Designing a minibinder against alkylmercury lyase

The target is alkylmercury lyase from Actinomycetes, or possibly one domain of it.

Target sequence: MGSGLSPRYFRGHVERVWRMRVEFLSSEACRNAPAVRRLLDDCLAEADIEVQVVERLGAFRSPSVLVDGIDVVQPGDAISGDACRLDLPTREQILAALTNAMRGLGDA

Starting binder sequence: DDEILRNFVNIGRRNAKKAKRLARELGFSEKDIKEIMRDLFEVVIEQLLRYKKEYGFSDEKIREAFEKLRKIFGVDEKEAERIFKKLSQ

In silico complex, binder last:
């Protein structure tokens, strides 16, 4: 919870949100993809974020949600494989990734 | 295609309206809001040019979206062109 009321803080926060890159990776055969896609929309709406989701259909580990190129399920690992995943993105994982991105990678 | 760019512009329009509303609620002057909108316009054009590379949009379609976004954010033609050229390098 930020108290970013100064003009500089407000502008920086808005810029970070607008620069955020959200990608949805899916394969046609993966039945869980539509539900996760809807969950992503719900999470974006809850976080009050309006960005164009980059949709990628193909031979991906599916369904996957990436925030700034990072898999929300396994943020320390590169996304790999092309099977239908059983470790589906959860609401909590997506919201955590969005929140971290809004705080900026340079908070350290 | 044209649908992606149309959606991008519509998202930009809604985001600009939201940012103005929030800035006014926080007590920023209209002069400050105008400067904020100019700075945010630069961010949006940066993203537009990234989308151009990713989707292979023509220069003509990018210029159409650029002009719509310029009007949305209230940026004058000379300043907007300077931003566009700077980001296109």
């Amino acid at each position: 919870m930020g108290s970013g009321l100064s003009p500089r803080y407000f502008r920086g926060h808005v810029e970070r949100v607008w620069r955020m890159r959200v990608e949805f990776l899916s394969s046609e055969a993966c039945r869980n993809a539509p539900a996760v896609r809807r969950l992503l929309d719900d999470c974006l709406a809850e976080a009050d974020i309006e960005v164009q989701v980059v949709e990628r259909l193909g031979a991906f580990r599916s369904p996957s949600v990436l925030v700034d190129g990072i898999d929300v399920v396994q943020p320390g690992d590169a996304i790999s494989g092309d099977a239908c995943r059983l470790d589906l993105p959860t609401r909590e994982q997506i919201l955590a990734a969005l929140t971290n991105a809004m705080r900026g990678l340079g908070d350290a | 295609d044209d649908e992606i760019l149309r959606n991008f512009v519509n998202i930009g329009r809604r985001n600009a309206k939201k940012a103005k509303r929030l800035a006014r609620e926080l007590g920023f002057s209209e002069k400050d809001i105008k400067e904020i909108m100019r700075d945010l316009f630069e961010v949006v054009i940066e993203q537009l040019l990234r989308y151009k590379k990713e989707y292979g949009f023509s220069d003509e379609k990018i210029r159409e979206a650029f002009e719509k976004l310029r009007k949305i954010f209230g940026v004058d033609e000379k300043e907007a062109e300077r931003i566009f050229k700077k980001l296109s390098q």

All structures and changes in binding described here are computed predictions, not experimental observations.

1. Assuming the binder acquires R50W, the complex is predicted to be about as stable as with the starting design, our template (the best design so far). In helix 2, binder Arg50 sits near the like charge of target Arg21. Tryptophan removes that repulsion and rests against target Arg21 and Val54, but binder Glu54 loses its salt bridge to Arg21. Gain and loss may cancel, and the edit is not kept.

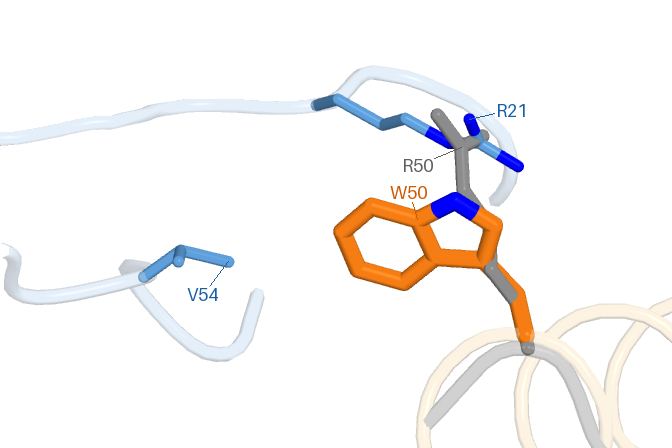
R50W beside target Arg21 and Val54, with the old side chain in gray, the new one in orange and target residues in blue. These views use one predicted model apiece and draw its polar contacts as dashes; the description keeps to bonds found in a majority of the models.

2. The R14G variant is modelled to bind less strongly than the template. Binder Arg14, in helix 1, lies against target Glu50 and forms a salt bridge with it, whereas glycine hardly reaches it. The lost charge pair is a likely cause, and glycine may also loosen the helix. Arg14 stays.

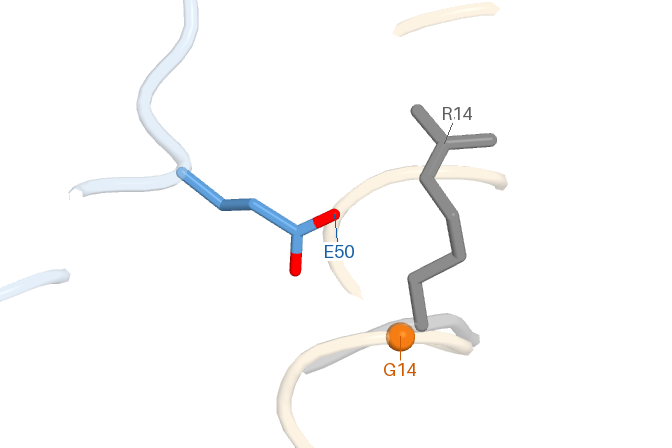
R14G shown with target Glu50.

3. With I11Q, the binder is expected to bind far less tightly. In helix 1, binder Ile11 lies across the target loop of Glu50, Val51 and Gln52. The variant cannot be placed reliably on the target, so its contacts are unknown, but a polar amide is plausibly a poor substitute for this hydrophobic anchor. The template is unchanged.

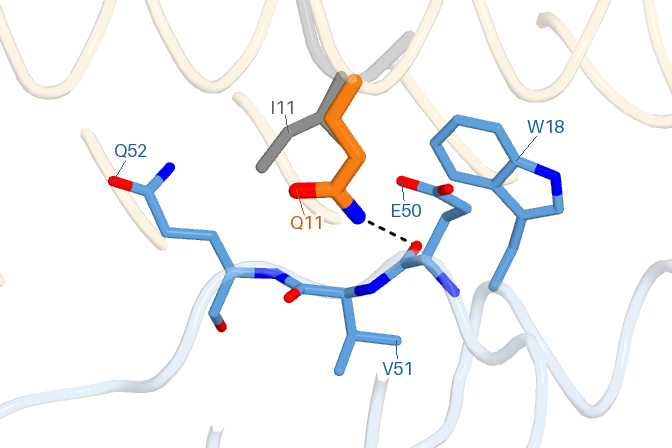
I11Q shown with target Trp18, Glu50, Val51 and Gln52.

4. V43I seems to leave predicted affinity intact. Binder Val43, in helix 2, touches Glu15 and Arg19 on the target helix. Isoleucine keeps both and also reaches target Trp18. There is apparently room for the extra methyl group but little reward, so valine stays.

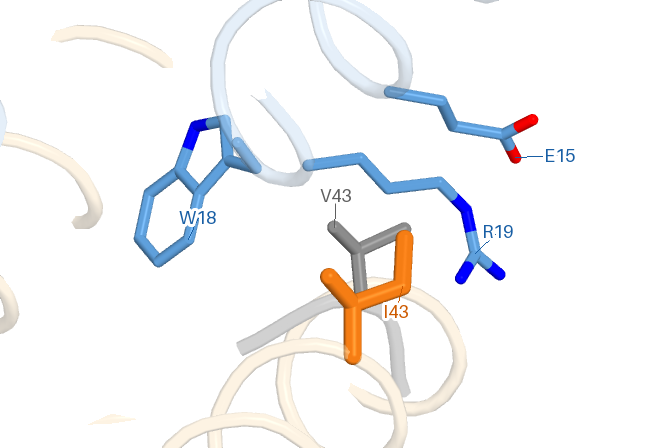
V43I shown with target Glu15, Trp18 and Arg19.

5. With F28H, the modelled association with the target seems to deteriorate. Binder Phe28, in the loop after helix 1, covers target Ser6, Pro7 and Phe10. The smaller, more polar histidine retains only Pro7, which suggests that hydrophobic cover of this patch matters. The edit is dropped.

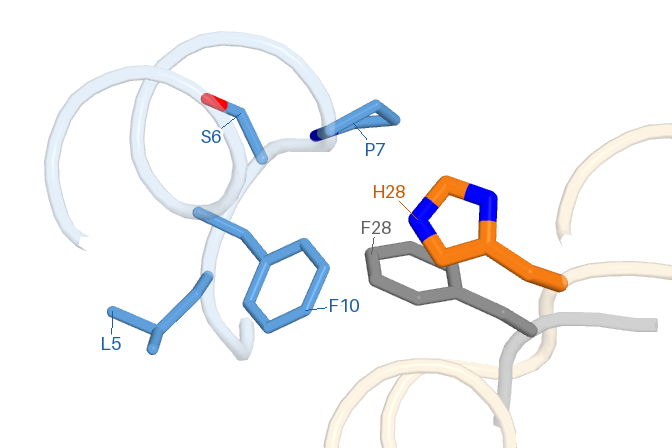
F28H shown with target Leu5, Ser6, Pro7 and Phe10.

6. Predicted affinity for R14G, F28D and D39S together is compromised. The edits remove the binder side chains that pair with target Glu50 and Arg11, and put a charge where the binder's loop meets target Phe10. Each could hurt, but no trustworthy arrangement of the complex emerges and the blame cannot be divided. None is kept.

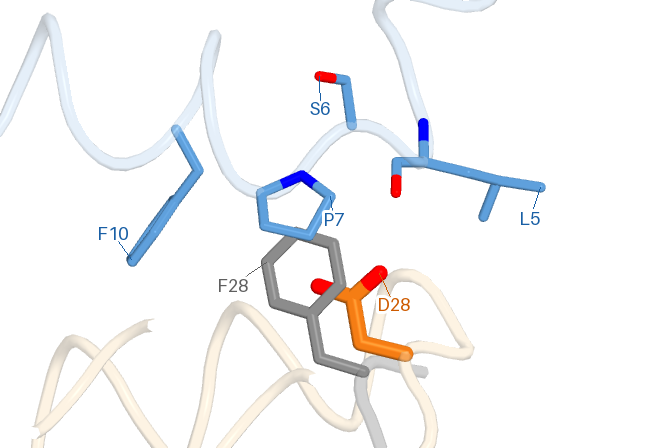
F28D shown with target Leu5, Ser6, Pro7 and Phe10.

7. Assuming the binder acquires N15Q, the complex is predicted to be less stable. Binder Asn15, in helix 1, leans on target Trp18 and hydrogen-bonds to the backbone of target Glu50. Glutamine keeps the Trp18 contact but loses the bond, probably because an extra methylene carries its amide out of position. Asn15 stays.

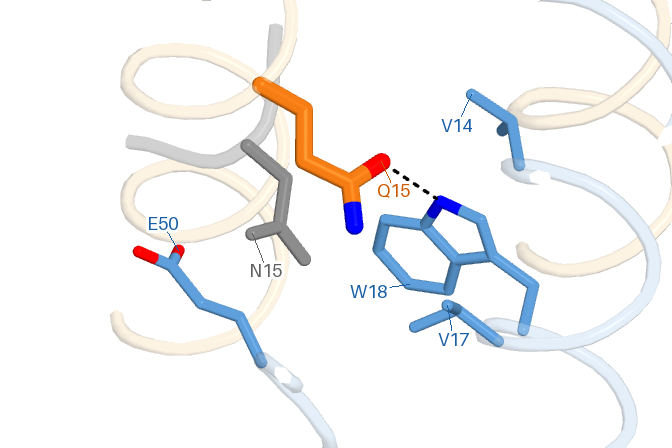
N15Q shown with target Val14, Val17, Trp18 and Glu50.

8. The F28I variant is modelled to bind about as strongly as the template. Isoleucine gives up target Ser6 and Pro7 but holds on to Phe10. Compare histidine, which loses Phe10: a nonpolar contact with that ring appears to be what counts at this loop position. With no gain, Phe28 remains.

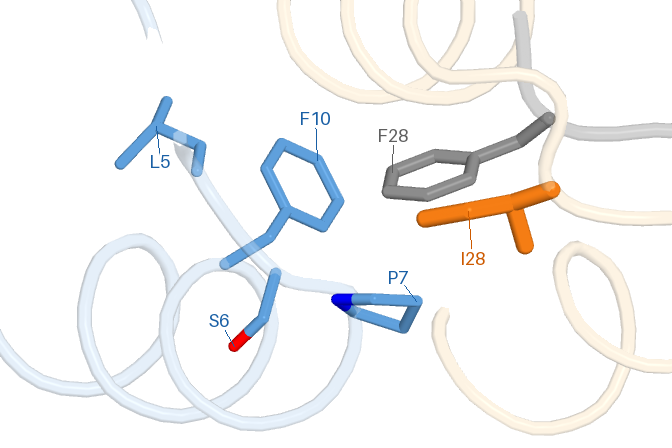
F28I shown with target Leu5, Ser6, Pro7 and Phe10.

9. With A19Y, the binder is expected to bind about as tightly. Binder Ala19, in helix 1, only grazes target Phe10 and Trp18. Tyrosine fits against target Phe10, His13 and Val14 and hydrogen-bonds to His13, while binder Tyr51 loses its bond to the backbone of target Gln52. The added contacts bring no net benefit, and alanine stays.

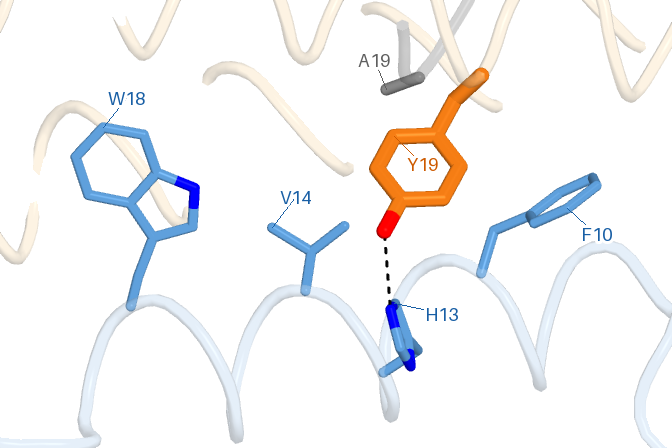
A19Y shown with target Phe10, His13, Val14 and Trp18.

10. Together, A19K, L26I and V43A seem to diminish predicted affinity greatly. They put a charge near target Phe10 and Trp18, reshape the side chain against target Leu5 and Phe10, and shorten the one against target Glu15 and Arg19. Disrupted hydrophobic packing is plausible, but the modelled complex is too uncertain to show it, and no edit can be singled out. All are dropped.

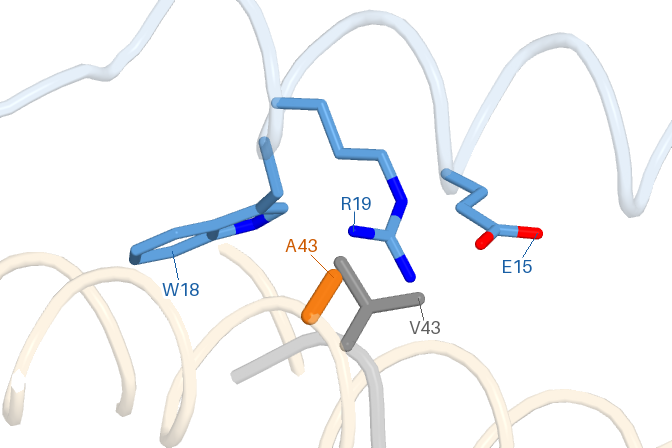
V43A shown with target Glu15, Trp18 and Arg19.

11. With E46D, the modelled association seems to hold. Binder Glu46, in helix 2, forms a salt bridge with target Arg19, and the shorter aspartate does too. Charge apparently matters more than length here. The template keeps Glu46.

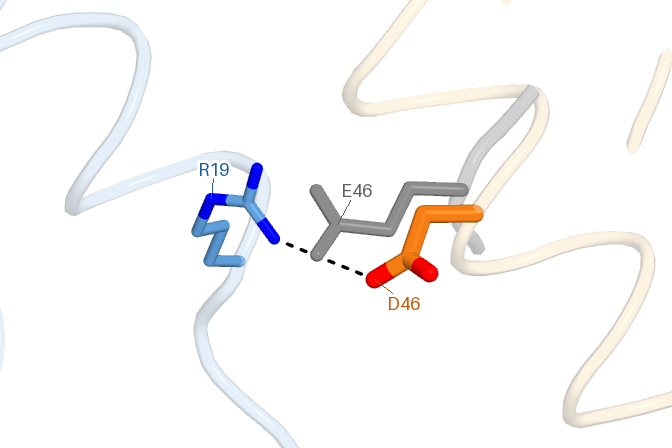
E46D shown with target Arg19.

12. Predicted affinity for A23Y is compromised. Binder Ala23, in helix 1, sits against target Phe10. Tyrosine keeps that contact and hydrogen-bonds to the backbone of target Phe10 and Arg11, but binder Leu22 and Ile36 both lose touch with Phe10. The large ring probably crowds its neighbours out of the cluster, so Ala23 stays.

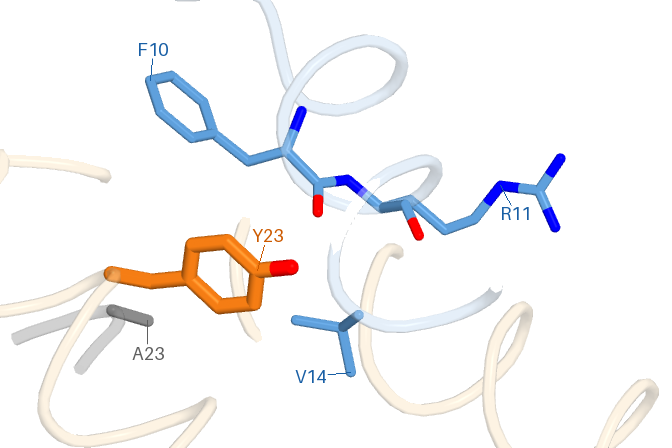
A23Y shown with target Phe10, Arg11 and Val14.

13. Assuming the binder acquires Y51I, the complex is predicted to be more stable. Binder Tyr51, in helix 2, touches target Gln52 and hydrogen-bonds to its backbone, whereas isoleucine makes no lasting target contact. These local changes do not explain the gain. Binder Ala19 now rests on target Trp18, so the helices may settle differently. This variant becomes the template.

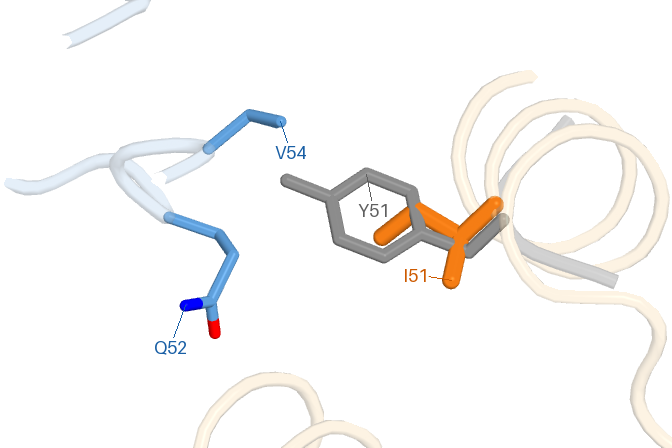
Y51I shown with target Gln52 and Val54.

14. The variant with K18Y, A19W and L40W is modelled to bind far less strongly than the new template. Replacing binder Lys18 removes a salt bridge and a hydrogen bond to target Asp48. The tryptophans, one from each of helices 1 and 2, both press on target Phe10, Val14 and Trp18, while binder Ile36 leaves Phe10. Crowding, the lost charge pair or both may be responsible. None is kept.

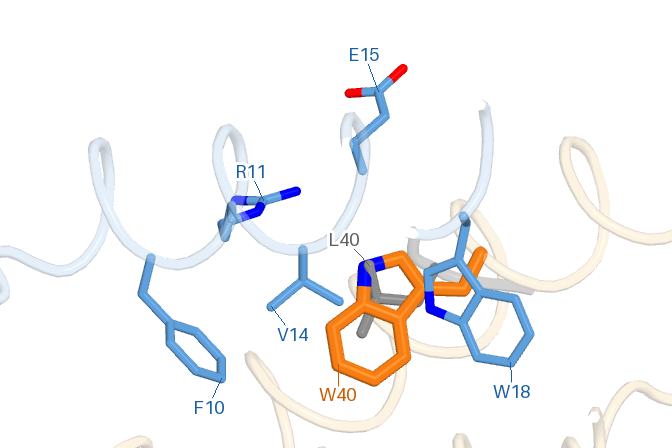
L40W shown with target Phe10, Arg11, Val14, Glu15 and Trp18.

15. With I4K, N7E and F8H, the binder is expected to bind more tightly. All lie early in helix 1, near target Gln52. Binder Lys4 makes a backbone hydrogen bond with Gln52, and Glu7 keeps the hydrogen bond that Asn7 makes while fitting more closely. His8, like Phe8, only brushes it. A more polar surface may suit this target loop, though no edit can be credited alone. All three enter the template.

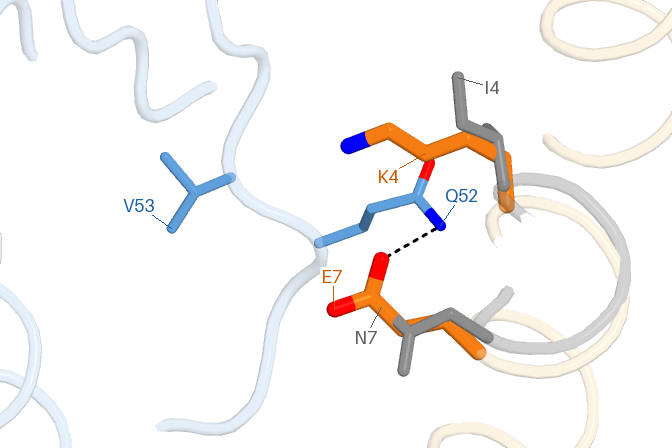
I4K and N7E shown with target Gln52 and Val53.

16. E7S seems to leave predicted affinity intact. Serine loses the snug contact of binder Glu7 with target Gln52 but preserves the hydrogen bond. Asparagine, glutamate and serine all make this bond, suggesting that a negative charge is unnecessary. Glu7 stays.

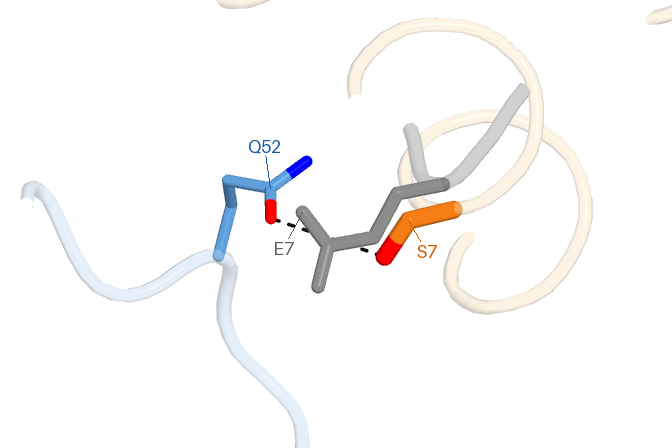
E7S shown with target Gln52.

17. With R50W, now made on the current template, the modelled association seems to improve. Binder Arg50 has no persistent target contact here, while tryptophan spreads over target Arg21, Glu23 and Val54. Binder Lys4 also gains a salt bridge to target Glu55, and binder Gln47 shifts from target Trp18 to Arg19 and Met20. Unlike in variant 1, the ring reaches Glu23 and no salt bridge is lost, which may explain the different outcome. The edit is kept.

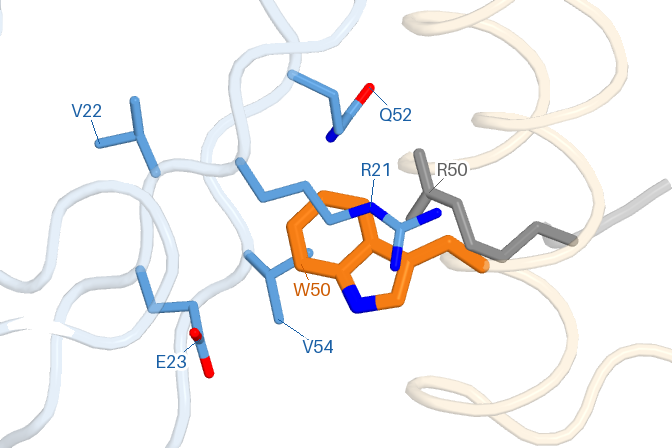
R50W shown with target Arg21, Val22, Glu23, Gln52 and Val54.

18. Predicted affinity for E7P, I11Y and R14L together is severely compromised. Binder Tyr11 still covers target Glu50, Val51 and Gln52, but Pro7 scarcely meets Gln52 and Leu14 cannot form the salt bridge to Glu50. Proline may also distort helix 1. The effects cannot be separated, and all three edits are dropped.

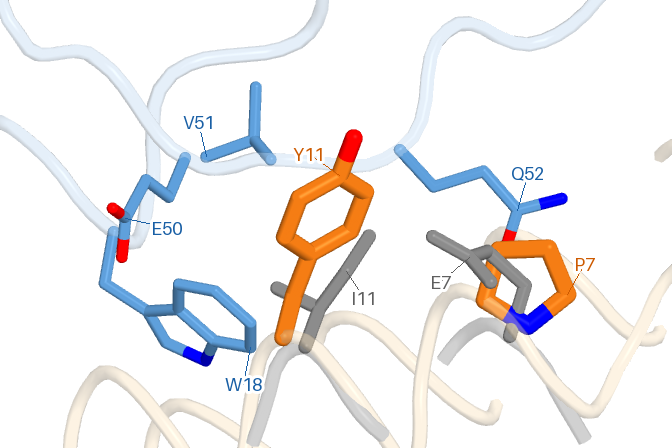
I11Y and E7P shown with target Trp18, Glu50, Val51 and Gln52.

The best design overall is variant 17, which carries I4K, N7E, F8H, R50W and Y51I. It is predicted to bind far better than the starting design, and its interface is modelled with confidence.

Final binder sequence: DDEKLREHVNIGRRNAKKAKRLARELGFSEKDIKEIMRDLFEVVIEQLLWIKKEYGFSDEKIREAFEKLRKIFGVDEKEAERIFKKLSQ

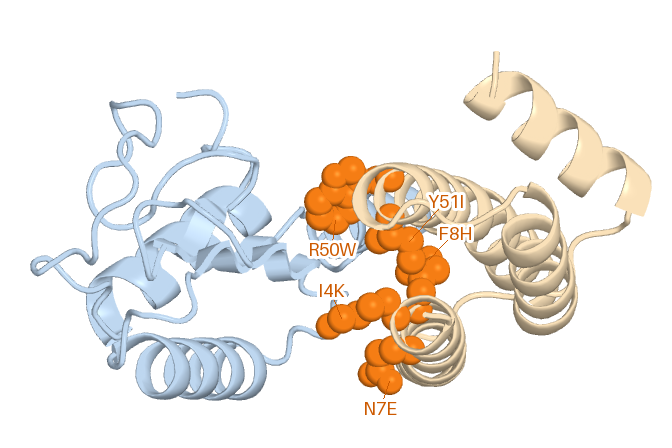
The whole final complex, with the target in pale blue, the binder in pale orange and side chains that differ from the start as orange spheres.

What does this target want from a binder? Along the target loop from Asp48 to Gln52, the predictions favor hydrophobic Ile11, positively charged Arg14 and the short amide of Asn15 on binder helix 1. Binder Lys18 pairs with target Asp48, although its contribution is never isolated. Polar residues at binder positions 4, 7 and 8 are favored as a group, and a small hydrogen-bonding side chain seems enough at position 7.

Around target Phe10 and Trp18, the predictions favor a close-fitting nonpolar surface, supplied by binder Ala19, Leu22, Ala23, Leu26, Phe28, Ile36, Leu40, Val43, Val44 and Phe73. Position 23 does better small, while positions 28 and 43 accept isoleucine. Acidic side chains at binder positions 39 and 46 meet target Arg11 and Arg19. Tryptophan at position 50 is favored against target Arg21, Glu23 and Val54 once the other retained edits are present.

The predictions disfavor polar replacements at binder positions 11 and 28, loss of the arginine at 14, a longer amide at 15 and a bulky ring at 23. They also caution against adding bulk merely to touch more of the target, which can bring no gain or displace contacts already in place.